Fitting a nanobody to a Death-on-curing family protein

How does a protein grip a mostly helical surface where oily side chains lie beside charged ones? Covering nonpolar atoms is generally favorable, but taking water from a polar group costs energy unless a new partner replaces it. Our target, a Death-on-curing family protein from Betaproteobacteria, poses this problem to a nanobody. Every structure and every verdict on binding here is computed, not measured.

Target: MLFITMQDILLMHGVLINRFGGSPGLRDKASLEAALMRPQSGYYPDVISQAAALFESLIINHPFIDGNKRIAFAAMDTFLRINNKKLNTDSIEAYRQIMHMFKAQELKFDHIDAWLRTICK

Starting nanobody: QLQLVESGGGLVQAGGSMRLSCAASGSISNSAMGWHRQAPGKQRELVAAIIIGLTIYDDSVKGRFTISRDNTKNTVYLQMNSLKVEDTAVYYCARLSLEGDEVKLYWGQGTQVTVSS

The two are predicted to dock like this:
Amino acid sequence: MLFITMQDILLMHGVLINRFGGSPGLRDKASLEAALMRPQSGYYPDVISQAAALFESLIINHPFIDGNKRIAFAAMDTFLRINNKKLNTDSIEAYRQIMHMFKAQELKFDHIDAWLRTICK
Amino acid sequence: QLQLVESGGGLVQAGGSMRLSCAASGSISNSAMGWHRQAPGKQRELVAAIIIGLTIYDDSVKGRFTISRDNTKNTVYLQMNSLKVEDTAVYYCARLSLEGDEVKLYWGQGTQVTVSS
């Protein structure tokens, strides 16, 4: 089982800010560390539930100045891929579904986990 | 002081292929690497970036360009296929490096790519 490290996510965020714009920088280092540790807590039984937990925690903890939704998706997608899981949808459609759940105030662990299980192989 | 040296640029006909290389003077294994380009009178724009398993491409180059890296040679590549006149630009290798809690961006000197019709 491979996990996203602090160095990994800081570099990923830098790339995303460079590509999509926004203010660089970390608003809350401790909240970022907490989000990265959540999948490793032992409460999540498989890679899919761990990915959902990582994603939700990054959204809730809001650890960066900008780009928190983008980094949450990128980290979740990367976490799945390095653990031999793949989203069976394209990244644009996945992002649209995430934004839909966010606007409907349904972007919570249970909904994210259920959704991932329908599209992950 | 890390240095980045781009090579492989030049003149190519539209529809052709070209491979750019970026040799780093030190290890790139813990870095995000990328290619940017700047056409005359335009802003420098990201073309492609690579970190871990994440690759990002500008929409204008998706399916035509491929970024890759060889950590044993400290080198990043940009394979450019189906080149268009609009791809004409100076191409810059970039390294995003983590220094403390801050990400810093380092540039090479650039290599000219000219696509003729």

Numbering is sequential along each chain, with no antibody scheme. Target residues are always marked as such; the rest are the binder's. At the start, the CDR2 and CDR3 loops lie against the helical stretch from target Q7 to target R19, with further contacts from CDR1 and the framework. Each mutant is made from, and compared with, the best design so far, our baseline.

In CDR3, L96 rests on target G14 and V15. Is L96→Y an improvement on the baseline?

Prediction: Yes, a large one, and it becomes the baseline. Tyrosine keeps both partners, and V103 now also meets target G14. Glycine has no side chain, so it probably leaves a flat patch on the helix that a broad ring covers well.

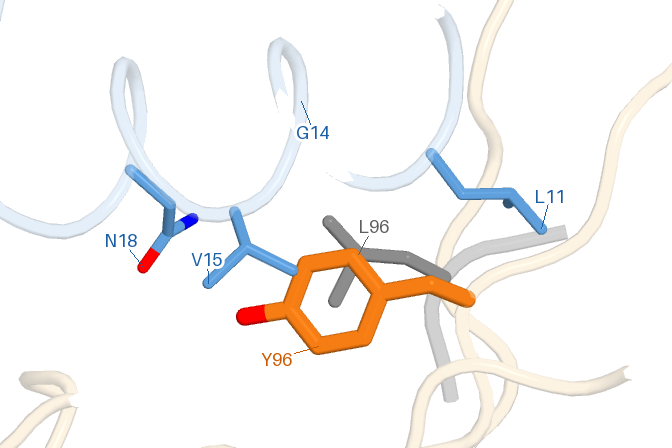
L96→Y beside target L11, G14, V15 and N18, with the old side chain gray, the new one orange and target residues blue. The close-ups each come from a single predicted structure, whose polar contacts are dashed; the text goes by what most predictions agree on, which may be fewer bonds.

D101, also in CDR3, touches target L26 and forms a salt bridge with target K29. Would D101→Y be a stronger or a weaker candidate?

Prediction: Neither; it seems equivalent, so the baseline stands. Tyrosine touches both residues, adds target L10 and hydrogen-bonds to target K29. These gains may simply offset the lost salt bridge.

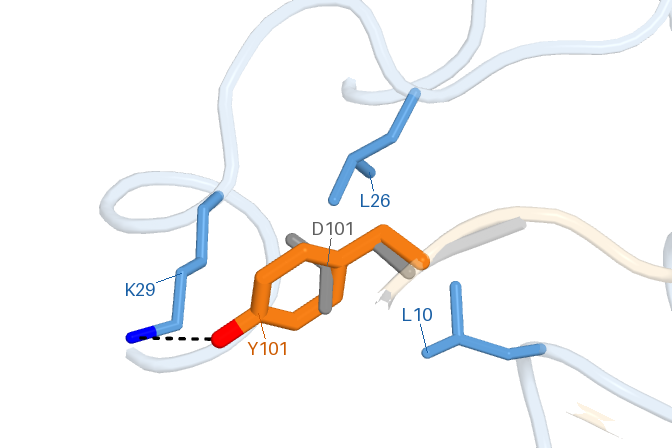
D101→Y with target L10, L26 and K29.

Within CDR3, Y96 covers target G14 and V15, L98 lies against target Q7, L10 and L11, and L105 grazes target N18. What happens to binding with Y96→V + L98→S + L105→T?

Prediction: It likely falls sharply. The mutant has no reliable placement on the target, so we cannot read its contacts. Shrinking all three side chains plausibly removes too much nonpolar surface, though no single mutation can be blamed.

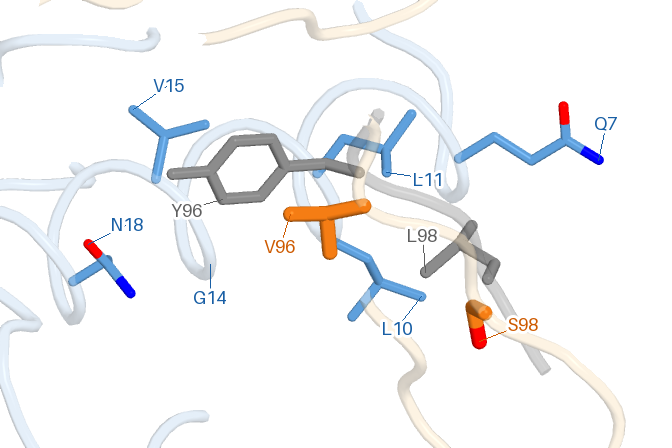
Y96→V + L98→S laid onto the baseline's pose, near target Q7, L10, L11, G14, V15 and N18.

Over in CDR2, L54 contacts target M12. Is L54→F worth pursuing?

Prediction: Yes, it is expected to bind better, and we carry it forward. Phenylalanine reaches target M12, V15, L16 and A74. Its neighbors adjust: I56 trades target V15 and L16 for target F20, and I51 leaves target M12. The ring seems to fill a hydrophobic hollow more completely than leucine.

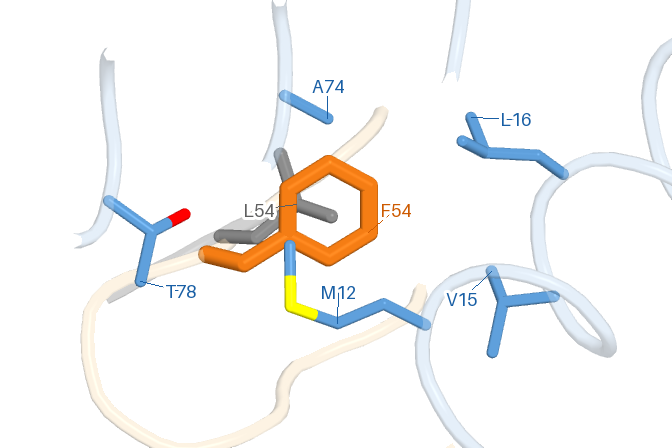
L54→F among target M12, V15, L16, A74 and T78.

In the same loop, I51 now leans on target L11. Does I51→V improve on the baseline?

Prediction: No, it is roughly equal, and isoleucine stays. Valine touches target L11 and M12, while A32 also meets target L11. A slightly smaller branched hydrocarbon apparently does the same job.

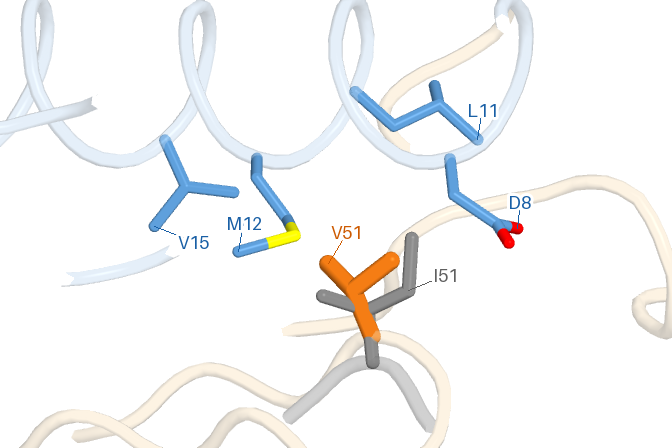
I51→V with target D8, L11, M12 and V15.

Return to L98, set against target Q7, L10 and L11. Would L98→Y make a stronger or a weaker candidate?

Prediction: Much weaker, it seems. Tyrosine keeps target L10 and L11 but loses target Q7, as does the backbone hydrogen bond from N30. Both A49 and F54 leave target V15, although A32 and I51 gain contacts. The ring may be too bulky here, nudging the rest of the interface out of place.

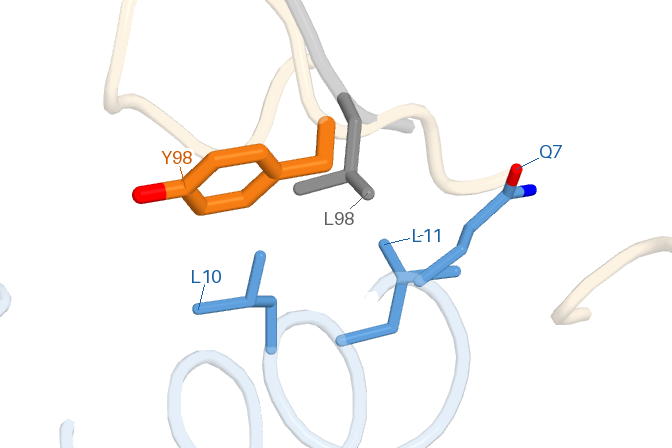
L98→Y beside target Q7, L10 and L11.

Y57 in CDR2 only brushes target R19. In CDR3, S97 skims target L11 and V103 sits on target G14. What happens to binding with Y57→D + S97→G + V103→A?

Prediction: It likely goes down. D57 and G97 remain marginal contacts, and A103 only grazes target L10, L11 and G14. Lost packing or a floppier CDR3 could be responsible, but we cannot separate the effects.

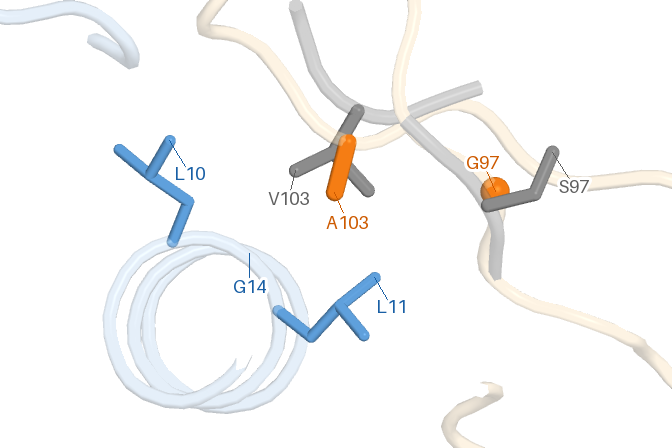
V103→A + S97→G with target L10, L11 and G14.

I51 touches target L11, L98 spans target Q7, L10 and L11, and V103 meets target G14. Is I51→N + L98→H + V103→I worth pursuing?

Prediction: No, its modelled binding is far worse, and no trustworthy arrangement of the complex emerges. Putting two polar side chains around target L11 is a plausible cause, though these mutations are not tested singly.

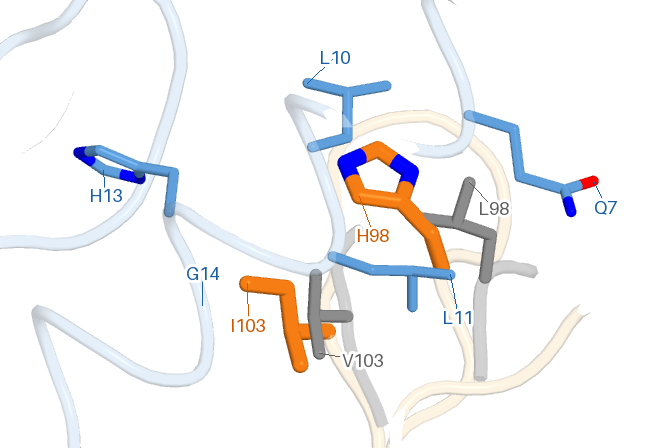
L98→H + V103→I laid onto the baseline's pose, near target Q7, L10, L11, H13 and G14.

F54 nestles among target M12, V15, L16 and A74. Is F54→Y, which adds just a hydroxyl, an improvement?

Prediction: No, a step backward. Tyrosine keeps target M12 and A74 and reaches target T78, but gives up target V15 and L16. New contacts from A32 and I51 do not make up the difference. The hydroxyl is probably awkward to bury, shifting the ring away from its oily partners.

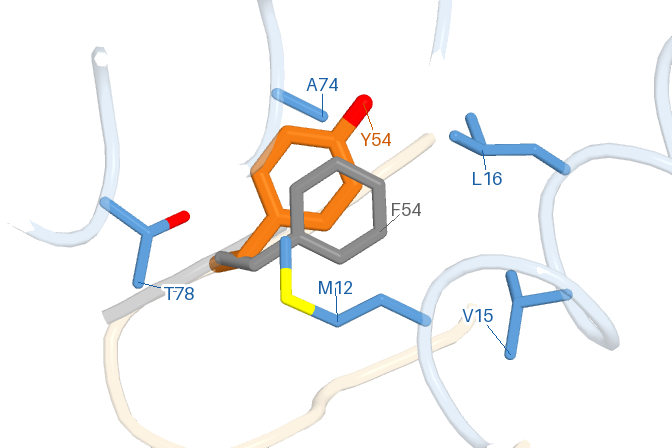
F54→Y among target M12, V15, L16, A74 and T78.

I52 in CDR2 lies against target D8 and T78. Would I52→G be stronger or weaker?

Prediction: Weaker, it seems. Glycine retains only a faint contact with target D8. Even polar residues offer surface to pack against, and removing the side chain likely forfeits that packing while loosening the loop.

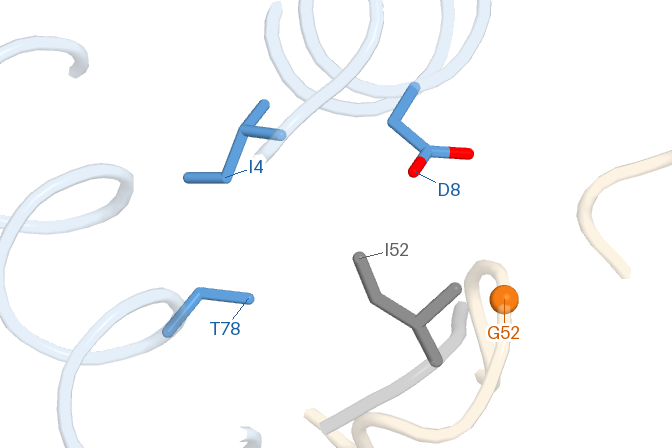
I52→G with target I4, D8 and T78.

Still in CDR2, G53 skims target T78, R81 and I82, I56 contacts target R19 and F20, and D58 forms a salt bridge with target R19. What happens to binding with G53→A + I56→V + D58→S?

Prediction: It likely goes up, giving a new baseline. A53 rests on target R81 and V56 on target V15 and R19, while S58 hardly reaches that arginine. A backbone hydrogen bond now links Y57 with target R19, and I51 regains target M12. The loop may sit more snugly overall, but the credit belongs to the set.

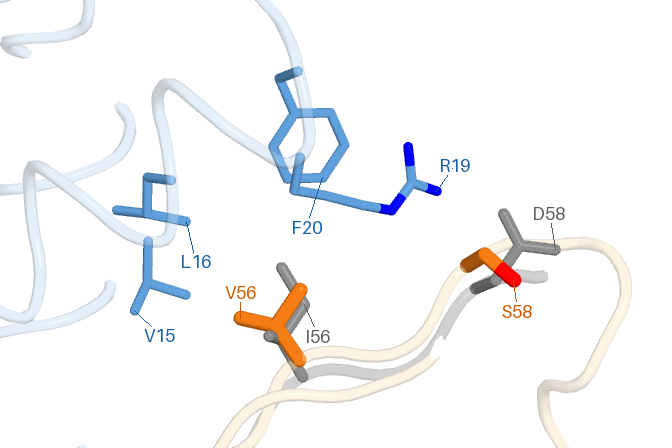
I56→V + D58→S beside target V15, L16, R19 and F20.

Y96 still covers target G14 and V15. Is Y96→T worth pursuing?

Prediction: No, it is expected to bind worse. Threonine merely grazes target L11. V103 also leaves target G14, and D101 stops packing against target L26 and K29. The ring thus appears to support its CDR3 neighbors as well as covering the helix.

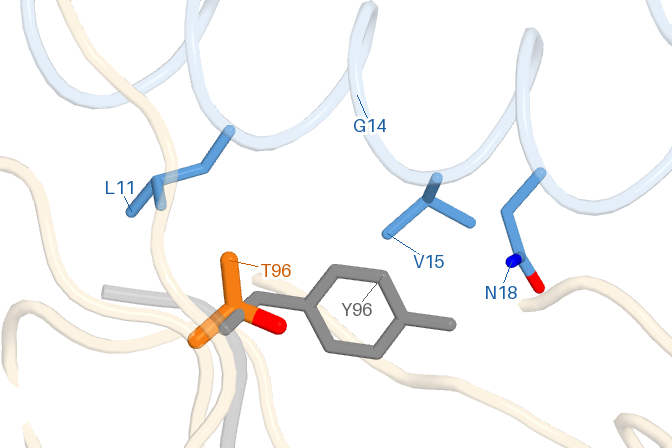
Y96→T with target L11, G14, V15 and N18.

I52 touches target D8 and T78, Y96 lies over target G14 and V15, and S97 brushes target L11. Does I52→Y + Y96→A + S97→V improve on the baseline?

Prediction: No, it is a long step backward. Y52 keeps its partners, adds target I82 and hydrogen-bonds to target D8. However, A96 and V97 scarcely reach target L11, and D101 loses its packing and salt bridge. The previous mutant makes the missing ring at 96 a natural suspect, though the other mutations may contribute.

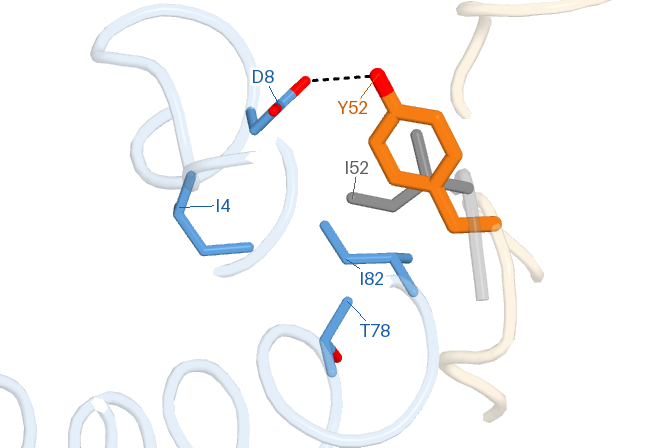
I52→Y beside target I4, D8, T78 and I82.

A53 meets target R81, F54 sits among target M12, V15, L16 and A74, and V103 contacts target G14. Would A53→I + F54→L + V103→Y be stronger or weaker?

Prediction: Weaker, it seems. I53 adds target I82, and Y103 hydrogen-bonds to the backbone of target G14. Yet L54 holds only target M12, and D101 no longer packs against target K29. Our earlier comparison of leucine with phenylalanine suggests that the loss at 54 outweighs any gains.

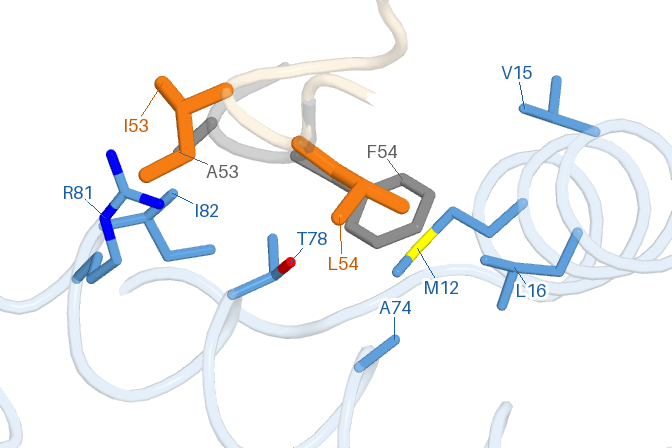
F54→L + A53→I with target M12, V15, L16, A74, T78, R81 and I82.

D101 touches target L26 and pairs with the charge of target K29. What happens to binding with D101→I?

Prediction: It likely stays put, and we keep aspartate. Isoleucine lies against target L10 and L26, with no salt bridge. As with tyrosine here, nonpolar contact seems a fair exchange for the ion pair.

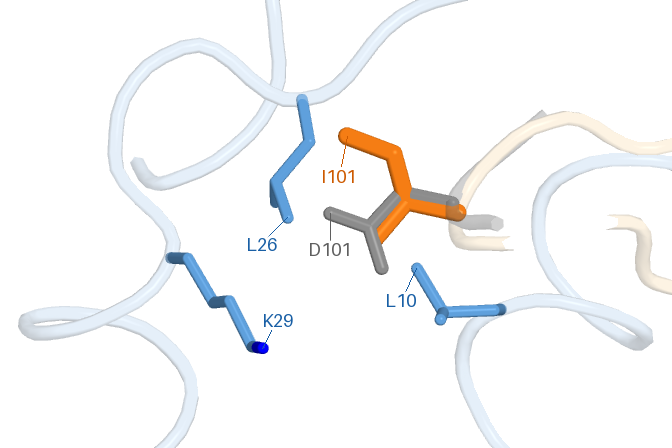
D101→I beside target L10, L26 and K29.

In CDR1, S31 makes only glancing contact with target L11. Is S31→T worth pursuing?

Prediction: Not for binding, which is computed to be about the same, so serine stays. Threonine makes the same light contact, and its extra methyl group presumably finds little to cover.

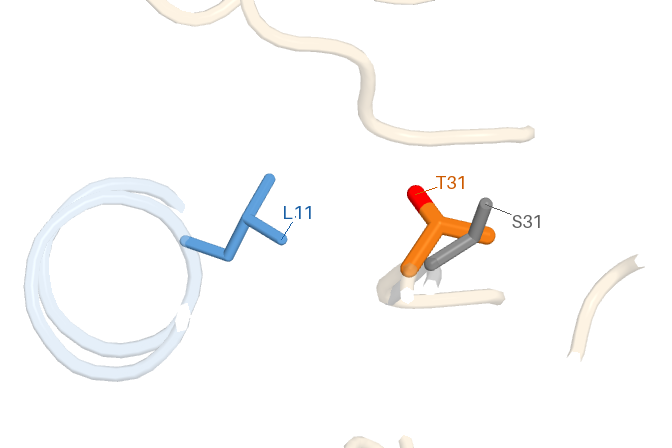
S31→T with target L11.

Nearby in CDR1, S29 has no consistent contact with the target. Is S29→I an improvement?

Prediction: No, roughly equal, and the baseline holds. Isoleucine finds no lasting partner either. Added hydrophobic surface probably achieves little when the target is out of reach.

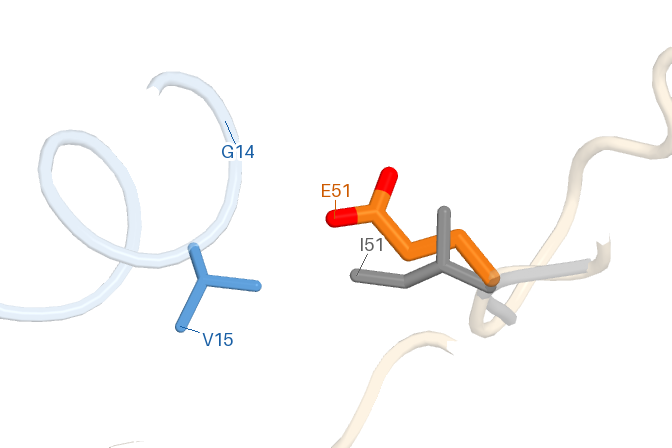
S29→I, with no target residue close enough to be drawn.

I51 now rests on target D8, L11 and M12. Would I51→E be a stronger or a weaker candidate?

Prediction: Far weaker, it seems. The nanobody docks differently, with glutamate just brushing target G14 and V15. The old arrangement would likely bury a negative charge against oily side chains and beside the like charge of target D8.

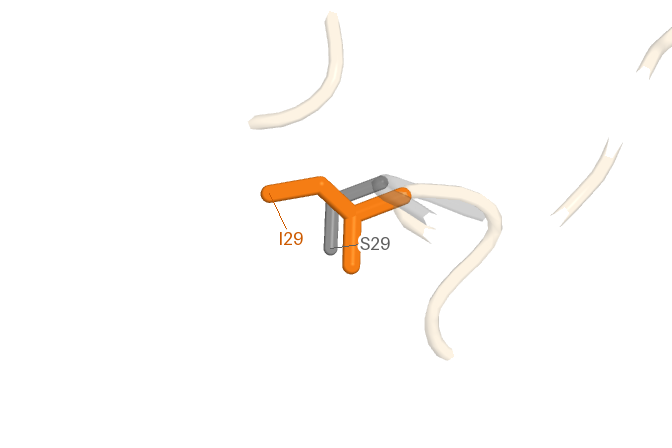
I51→E near target G14 and V15, with the old binder laid onto the mutant's pose.

A53 contacts target R81, L98 spans target Q7, L10 and L11, and D101 engages target L26 and K29. What happens to binding with A53→N + L98→W + D101→M?

Prediction: It likely drops steeply. N53 only skims target T78, R81 and I82, W98 keeps just target L10, and M101 just target L26, although Y96 gains target N18. Excess bulk at 98 would agree with the tyrosine result there, but this combination cannot prove it.

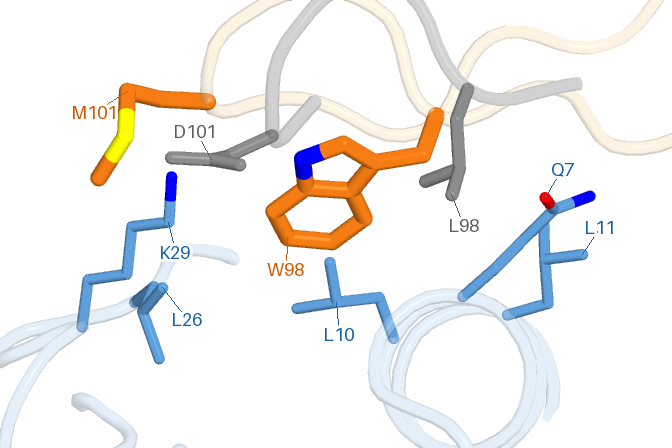
L98→W + D101→M with target Q7, L10, L11, L26 and K29.

The best design of the series carries L96→Y + L54→F + G53→A + I56→V + D58→S. It is predicted to bind far better than the start, and its interface is modelled with confidence.

Final nanobody: QLQLVESGGGLVQAGGSMRLSCAASGSISNSAMGWHRQAPGKQRELVAAIIIAFTVYSDSVKGRFTISRDNTKNTVYLQMNSLKVEDTAVYYCARYSLEGDEVKLYWGQGTQVTVSS

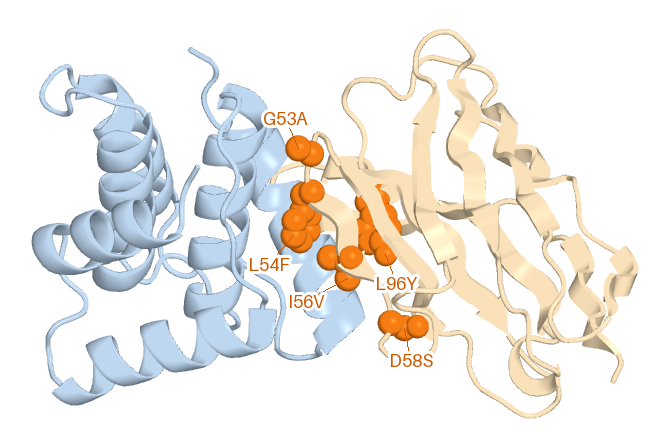
The whole final complex, with the target pale blue, the binder pale orange and side chains that differ from the start as orange spheres.

So what does this target want? The predictions favor close nonpolar packing along target L11, M12, G14, V15 and L16, with a ring from each of two loops. Tyrosine at 96 covers target G14 and V15 and outranks both leucine and threonine. Phenylalanine at 54 reaches from that helix to target A74 and outranks both leucine and tyrosine.

Around these rings, the predictions favor aliphatic side chains: isoleucine or valine at 51, isoleucine at 52 and leucine at 98. A53, V56 and S58 are favored as a group, and V103 adds cover over target G14, though it is never varied alone. Polar links complete the modelled interface, with backbone hydrogen bonds joining N30 to target Q7 and Y57 to target R19, and salt bridges joining D59 to target R19 and D101 to target K29. Position 101 nevertheless accepts tyrosine or isoleucine, and the mutations at 29 and 31 make little difference.

The predictions argue against a negative charge at 51, glycine at 52, a hydroxyl on the ring at 54, a small residue at 96 and a large ring at 98. They favor hydrophobic surface where its size and shape match the patch of target beneath it.